Side-chain preferences of a minibinder against a PepSY-like protein

The target is a PepSY-like beta-lactamase-inhibitor protein from Dinghuibacter, possibly one domain of it, with the sequence: MNFIIPAQKIAVSLLLSATLTTYALASEAPVRDVNEKAKKAFVRTFPNAEAINWTESKDGDTYTAYFRMYDVKTVANFDRDGQIISVIRYYGEDRLPLTVLSLLKTRYAGKNIAGVTELSKNQNEDVAYYIKLQDDAHWYTVKIIGNDMEETERLDKQQ

The starting design is a helical minibinder of 86 residues: MEEKLKKFIELLKKAVEQAAKEGEDLSGVSSYLDMLKILRKGLNVDEETFTRYQLDLAEIYFDIPEKGDEEKYQELLKAVKEVAEK

A model of the two together, with the target as the first chain:
Amino acid sequence: MNFIIPAQKIAVSLLLSATLTTYALASEAPVRDVNEKAKKAFVRTFPNAEAINWTESKDGDTYTAYFRMYDVKTVANFDRDGQIISVIRYYGEDRLPLTVLSLLKTRYAGKNIAGVTELSKNQNEDVAYYIKLQDDAHWYTVKIIGNDMEETERLDKQQ
Amino acid sequence: MEEKLKKFIELLKKAVEQAAKEGEDLSGVSSYLDMLKILRKGLNVDEETFTRYQLDLAEIYFDIPEKGDEEKYQELLKAVKEVAEK
Repeated sequence: MNFIIPAQKIAVSLLLSATLTTYALASEAPVRDVNEKAKKAFVRTFPNAEAINWTESKDGDTYTAYFRMYDVKTVANFDRDGQIISVIRYYGEDRLPLTVLSLLKTRYAGKNIAGVTELSKNQNEDVAYYIKLQDDAHWYTVKIIGNDMEETERLDKQQ
Repeated sequence: MEEKLKKFIELLKKAVEQAAKEGEDLSGVSSYLDMLKILRKGLNVDEETFTRYQLDLAEIYFDIPEKGDEEKYQELLKAVKEVAEK
């Protein structure tokens, strides 16, 4: 239950939306089916997910699950048909694939990895890794896709 | 976290004002996905910049219960609502 506060606020918003739909004498429109499609796809794709919180965009066209899977903070976005739009994972150096870590070390050896953000998009097989690194002078963000490595940000530290 | 959130609040206010000028309906905004759509339309940023906003905002949302930043998140939503109601 790591996200009780956000879930309660999101759940209240979703409840108010559903109530308003019922109040408007709306038909039994496919809102329920769209919601269930995303949840069904979620359970199939992430069978060991924990601490799950759902949000819905105001237009009802996207659904977001915030959860943990093996203690990895994960955000999955679904369209109204239950197709996965994107998956975002946040973890440290210890879960970075060794091939990615090895490539990173060719240019950034000796810098401390402060965090990894992993982005997967629907039907695109190339996973993007955004690695935040630091030394005494700078913060760096490095993007790795496959064998391609690009420094996308370098910020001076303020002493 | 606080400085990162402050920068996002300022960025979001700018985007909301631009989106409102263009006639975008800003009522009912309540999720980070709604805010991402506003940022994209209001700032007309390229895909890489949009992706960085998506990742940062999603991470902020995850940090709220663990770091006690709930009030800062509500401040973000309030700023969006105030501009939308003008």

The site is a face of the target made mostly of beta strands. The binder's third helix lies across it, with L55 against target I88, T117, L119 and Y130, and F62 against target Y66, F67, K73, T74 and V75. Charged residues along this helix pair with target K143, E153, K73 and R68. The binder's second helix and the loop before it meet a target loop running from S57 to D61. All structures and outcomes described here are computed predictions, and none has been measured.

The first trial, L55->I in the binder's third helix, ranks worse than the starting design. Leucine sits against target I88, T117, L119 and Y130, while its backbone hydrogen-bonds to target Y90. With isoleucine, the binder can no longer be placed reliably. The two side chains have the same volume, but isoleucine branches next to the backbone, which suggests that shape matters in this largely nonpolar patch.

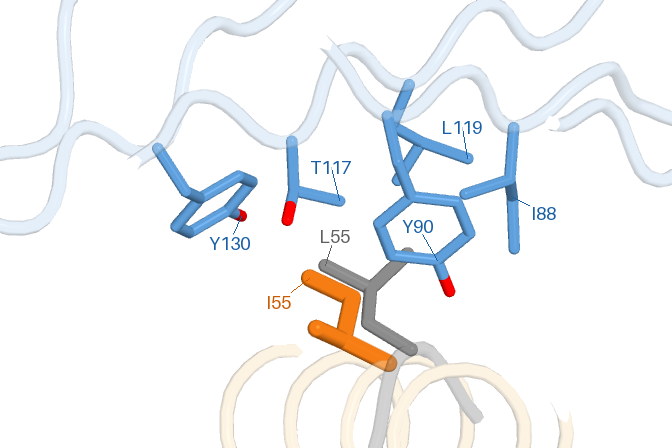
The L55->I mutation beside target I88, Y90, T117, L119 and Y130, with the old side chain gray, the new one orange and target residues blue. Dashes in these pictures mark polar contacts in a single prediction; some don't hold up in repeat predictions, and the text doesn't count them.

With R52->K, in the same helix, the modelled interaction gets weaker. Arginine lies along target E153 and forms a salt bridge with it, whereas the lysine variant has no dependable position on the target. Since the charge is preserved, arginine's longer reach or broader hydrogen-bonding group may be what counts in this design.

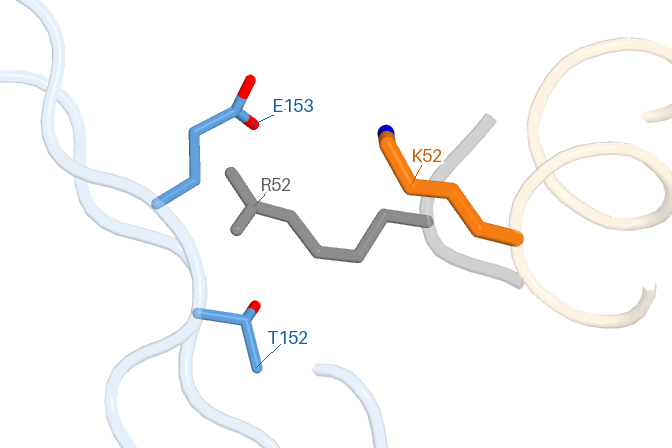
The R52->K mutation with target T152 and E153.

The third trial makes E59->R and ranks worse. The binder's glutamate rests on target Y90 and hydrogen-bonds to it through the backbone. Arginine could in principle do both, yet the predicted arrangement becomes uncertain. Its bulky, positively charged tip may be awkward here, although the contacts do not establish a cause.

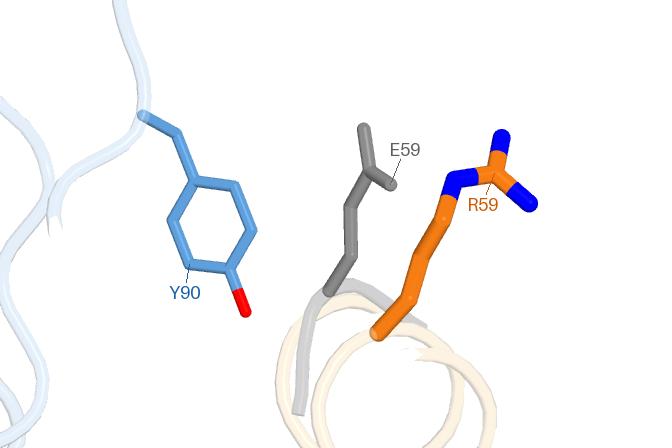
The E59->R mutation, laid onto the earlier design's pose, with target Y90.

E48->P also weakens the modelled interaction. Glutamate at this position in the third helix forms a salt bridge with target K143, and the proline variant finds no well-defined placement. Proline removes the charge and lacks the backbone amide hydrogen used in helical hydrogen bonding, so either change could contribute.

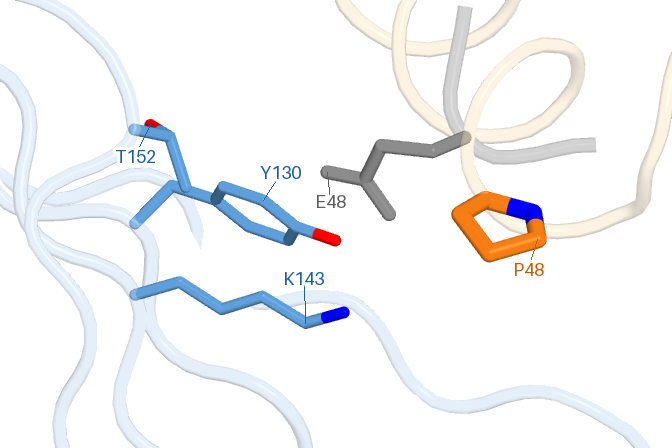
The E48->P mutation with target Y130, K143 and T152.

In the loop before the binder's second helix, S31->L ranks worse. Serine only grazes target T55, E56 and S57, but replacing it leaves the complex without a reliable model. A larger, nonpolar side chain plausibly crowds this polar stretch or disturbs the binder's own loop.

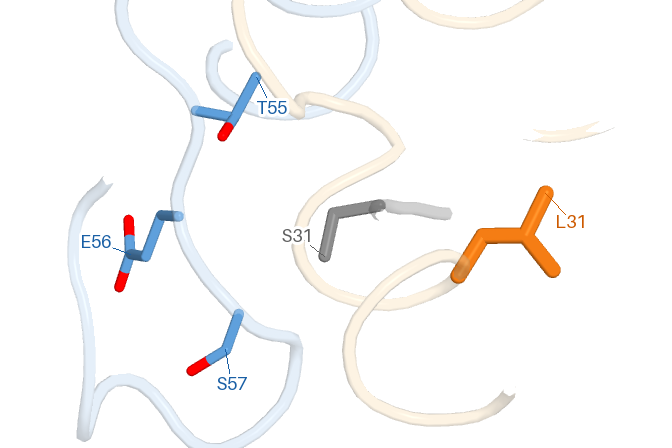
The S31->L mutation, laid onto the earlier design's pose, with target T55, E56 and S57.

The sixth trial, L55->S, gives a weaker modelled interaction. Leucine's fit against target I88, T117, L119 and Y130 gives way to an uncertain placement. Serine is small and polar, and would probably leave much of that surface uncovered.

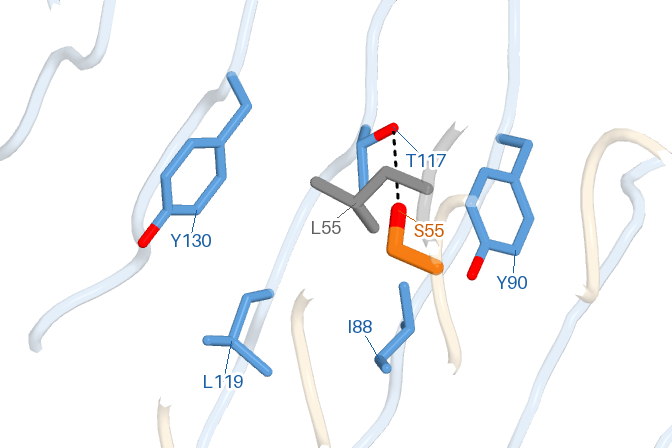
The L55->S mutation with target I88, Y90, T117, L119 and Y130.

L55->W ranks worse as well. Tryptophan offers ample nonpolar surface to the patch around target I88 and L119, yet no convincing complex emerges. Its rigid double ring may be too large for the space leucine fills, and together with the isoleucine result this implies that hydrophobicity alone is insufficient.

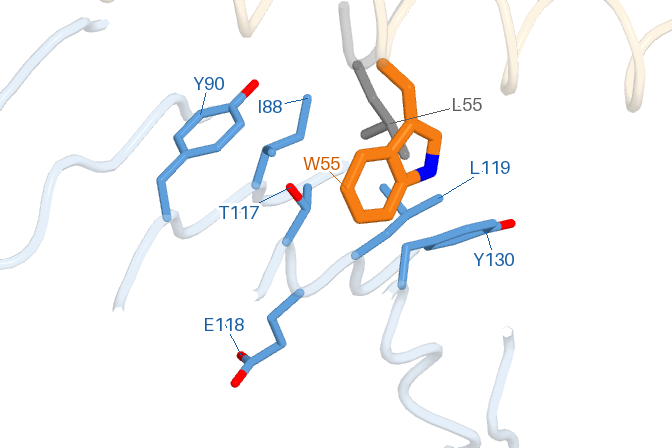
The L55->W mutation, laid onto the earlier design's pose, with target I88, Y90, T117, E118, L119 and Y130.

For Y61->I, further along the third helix, the ranking is about unchanged. Tyrosine lies against target Y66, which isoleucine only brushes, and the binder shifts. Binder L33 gains contact with target S57, and binder E48 a hydrogen bond to target Y130. Meanwhile binder V29 leaves target K58, binder Y32 loses its hydrogen bond to target N77, and binder R52 its salt bridge with target E153. The gains and losses appear to offset each other, and the starting design remains the best design so far.

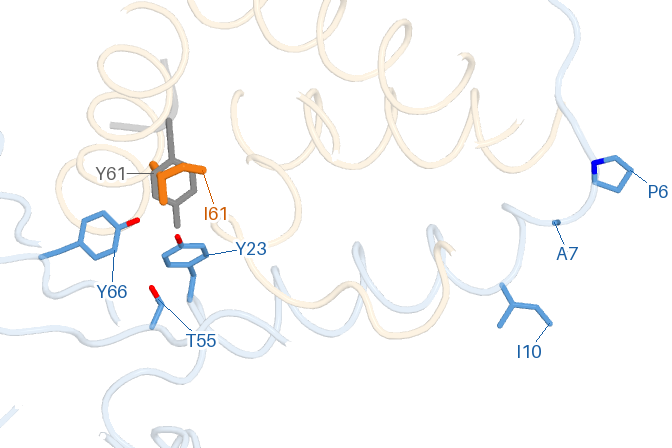
The Y61->I mutation with target P6, A7, I10, Y23, T55 and Y66.

The ninth trial, E48->L, ranks worse. Leucine cannot reproduce the salt bridge with target K143, and the binder's position becomes unreliable. Because leucine suits a helix well, the lost negative charge is the simplest explanation common to this variant and the proline one.

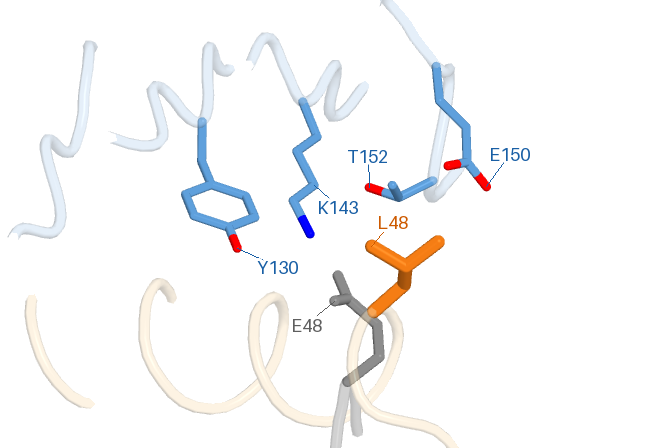
The E48->L mutation with target Y130, K143, E150 and T152.

With L33->I, in the binder's second helix, the modelled interaction gets far stronger. Leucine touches target T62, while isoleucine reaches both T62 and S57. Contacts also appear along the third helix, where binder A58 meets target V75 and binder E59 forms a salt bridge with target K73. Branching near the backbone seems to suit these small target side chains, and may help the whole binder seat itself. The mutation is carried forward.

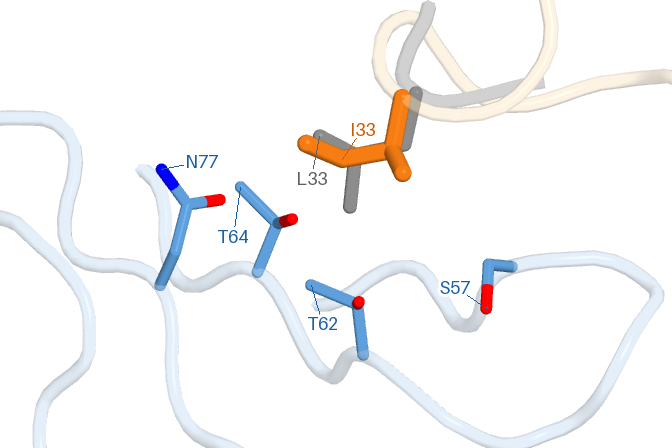
The L33->I mutation with target S57, T62, T64 and N77.

Y61->F, made on that design, ranks better and is kept. Both rings lie against target Y66, so the contacts do not account for the gain. Phenylalanine may retain the aromatic packing while avoiding the cost of partly burying a hydroxyl group. The best design so far now carries I33 and F61.

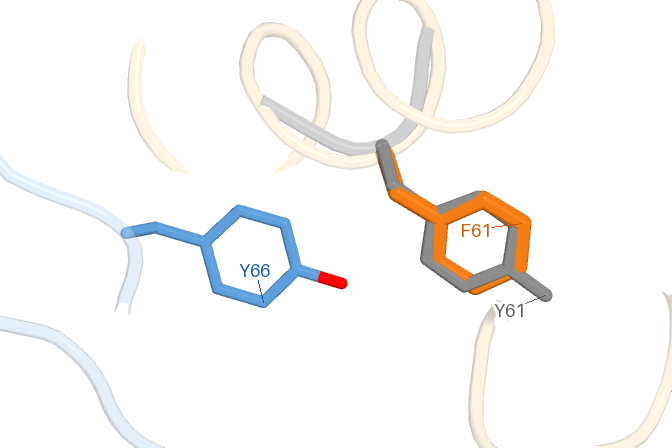
The Y61->F mutation with target Y66.

The twelfth trial introduces L55->Y and ranks far worse. Leucine still occupies the patch formed by target I88, T117, L119 and Y130, whereas the tyrosine variant cannot be placed with any assurance. As with tryptophan, a large, flat ring probably fits poorly there. Leucine is retained.

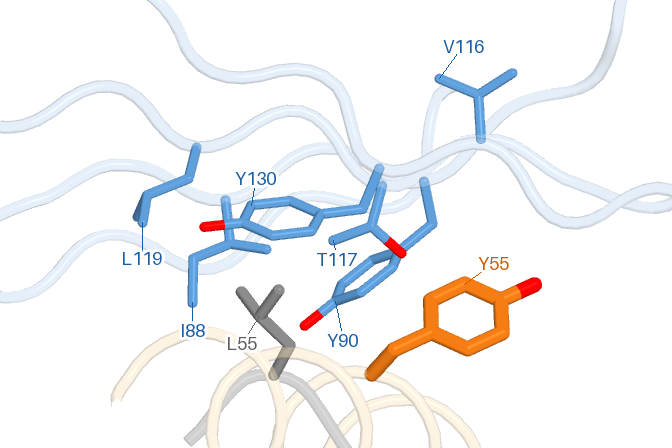
The L55->Y mutation with target I88, Y90, V116, T117, L119 and Y130.

P65->I, late in the third helix, strengthens the modelled interaction. Proline makes no consistent contact with the target, but isoleucine settles against target N53 and Y66. The binder shifts, and its F62 gains contact with target R68. The added nonpolar surface is a likely cause, though removing proline from the helix may help too. This mutation joins I33 and F61 in the best design so far.

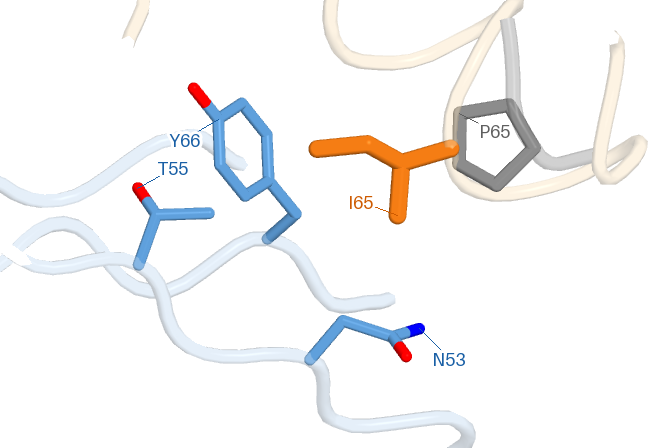
The P65->I mutation with target N53, T55 and Y66.

K37->H, in the second helix, leaves the ranking essentially level. Lysine forms salt bridges with target D59 and D61, while histidine, shorter and usually uncharged, holds no lasting contact, and the binder moves. Salt bridges to a loop may be worth little when water competes for both partners. The mutation is not adopted.

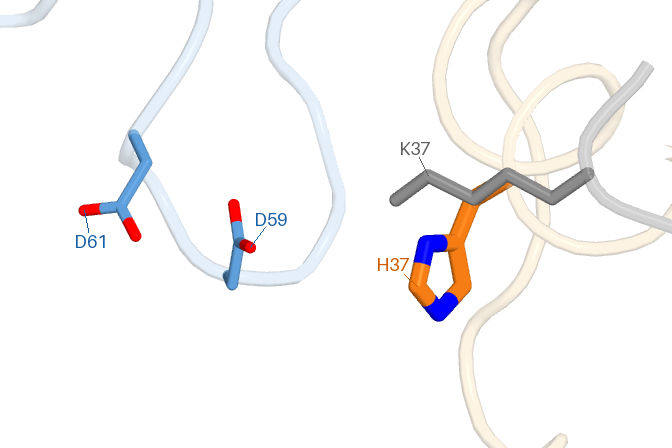
The K37->H mutation with target D59 and D61.

With E59->K, the modelled interaction is about as strong as before. Glutamate's salt bridge with target K73 is replaced by a close approach of like charges, and binder F62 loses contact with target R68. Lysine nevertheless lies along target K73 and Y90 and keeps the backbone hydrogen bond to Y90, which may matter more than charge. Arginine's poorer showing could reflect its bulkier tip or the earlier design in which it was tried. Glutamate stays.

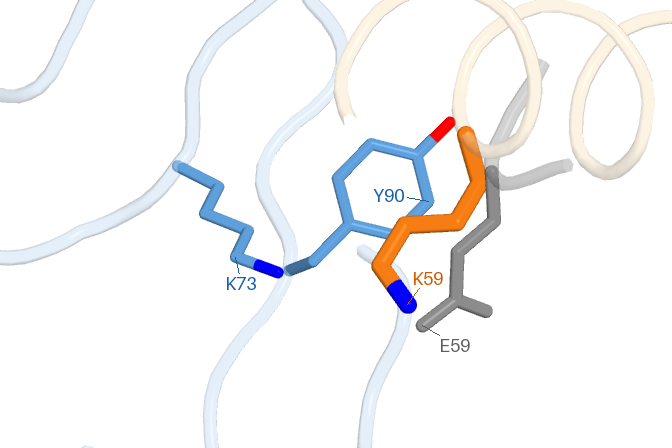
The E59->K mutation with target K73 and Y90.

The best design overall combines L33->I, Y61->F and P65->I. It ranks far better than the start, and its interface is predicted with confidence. Its sequence is: MEEKLKKFIELLKKAVEQAAKEGEDLSGVSSYIDMLKILRKGLNVDEETFTRYQLDLAEIFFDIIEKGDEEKYQELLKAVKEVAEK

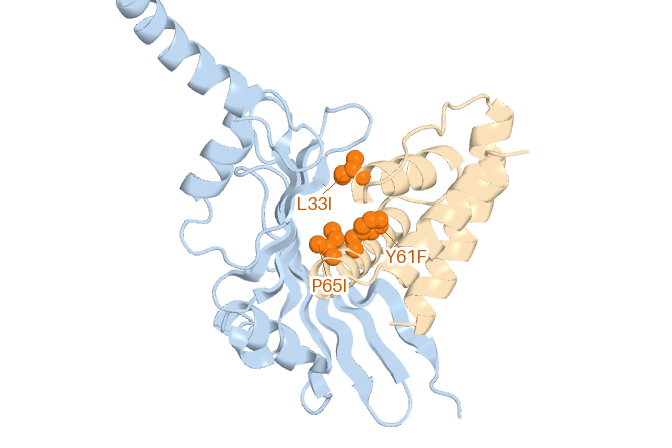
The whole final complex, with the target pale blue, the binder pale orange and the side chains that differ from the start as orange spheres.

For this target, the predictions favor well-fitted nonpolar side chains at both helices. Binder position 55 prefers leucine against target I88, T117, L119 and Y130 over isoleucine, serine or the large aromatics tried. Position 33 prefers isoleucine against target S57 and T62. Around target Y66, the favored arrangement is phenylalanine at 61 and isoleucine at 65, alongside binder F62, which contacts a broad stretch of the sheet but was never varied.

Among polar positions, the predictions favor keeping glutamate at 48, opposite target K143, and a small residue such as serine at 31. Arginine is preferred to lysine at 52 in the starting design, although its salt bridge is not a feature of the final interface. The charges at 37 and 59 appear more negotiable. The changes to avoid are those that alter leucine's shape at 55, put proline or leucine at 48, add nonpolar bulk at 31 or, on the evidence of the starting design, place arginine at 59.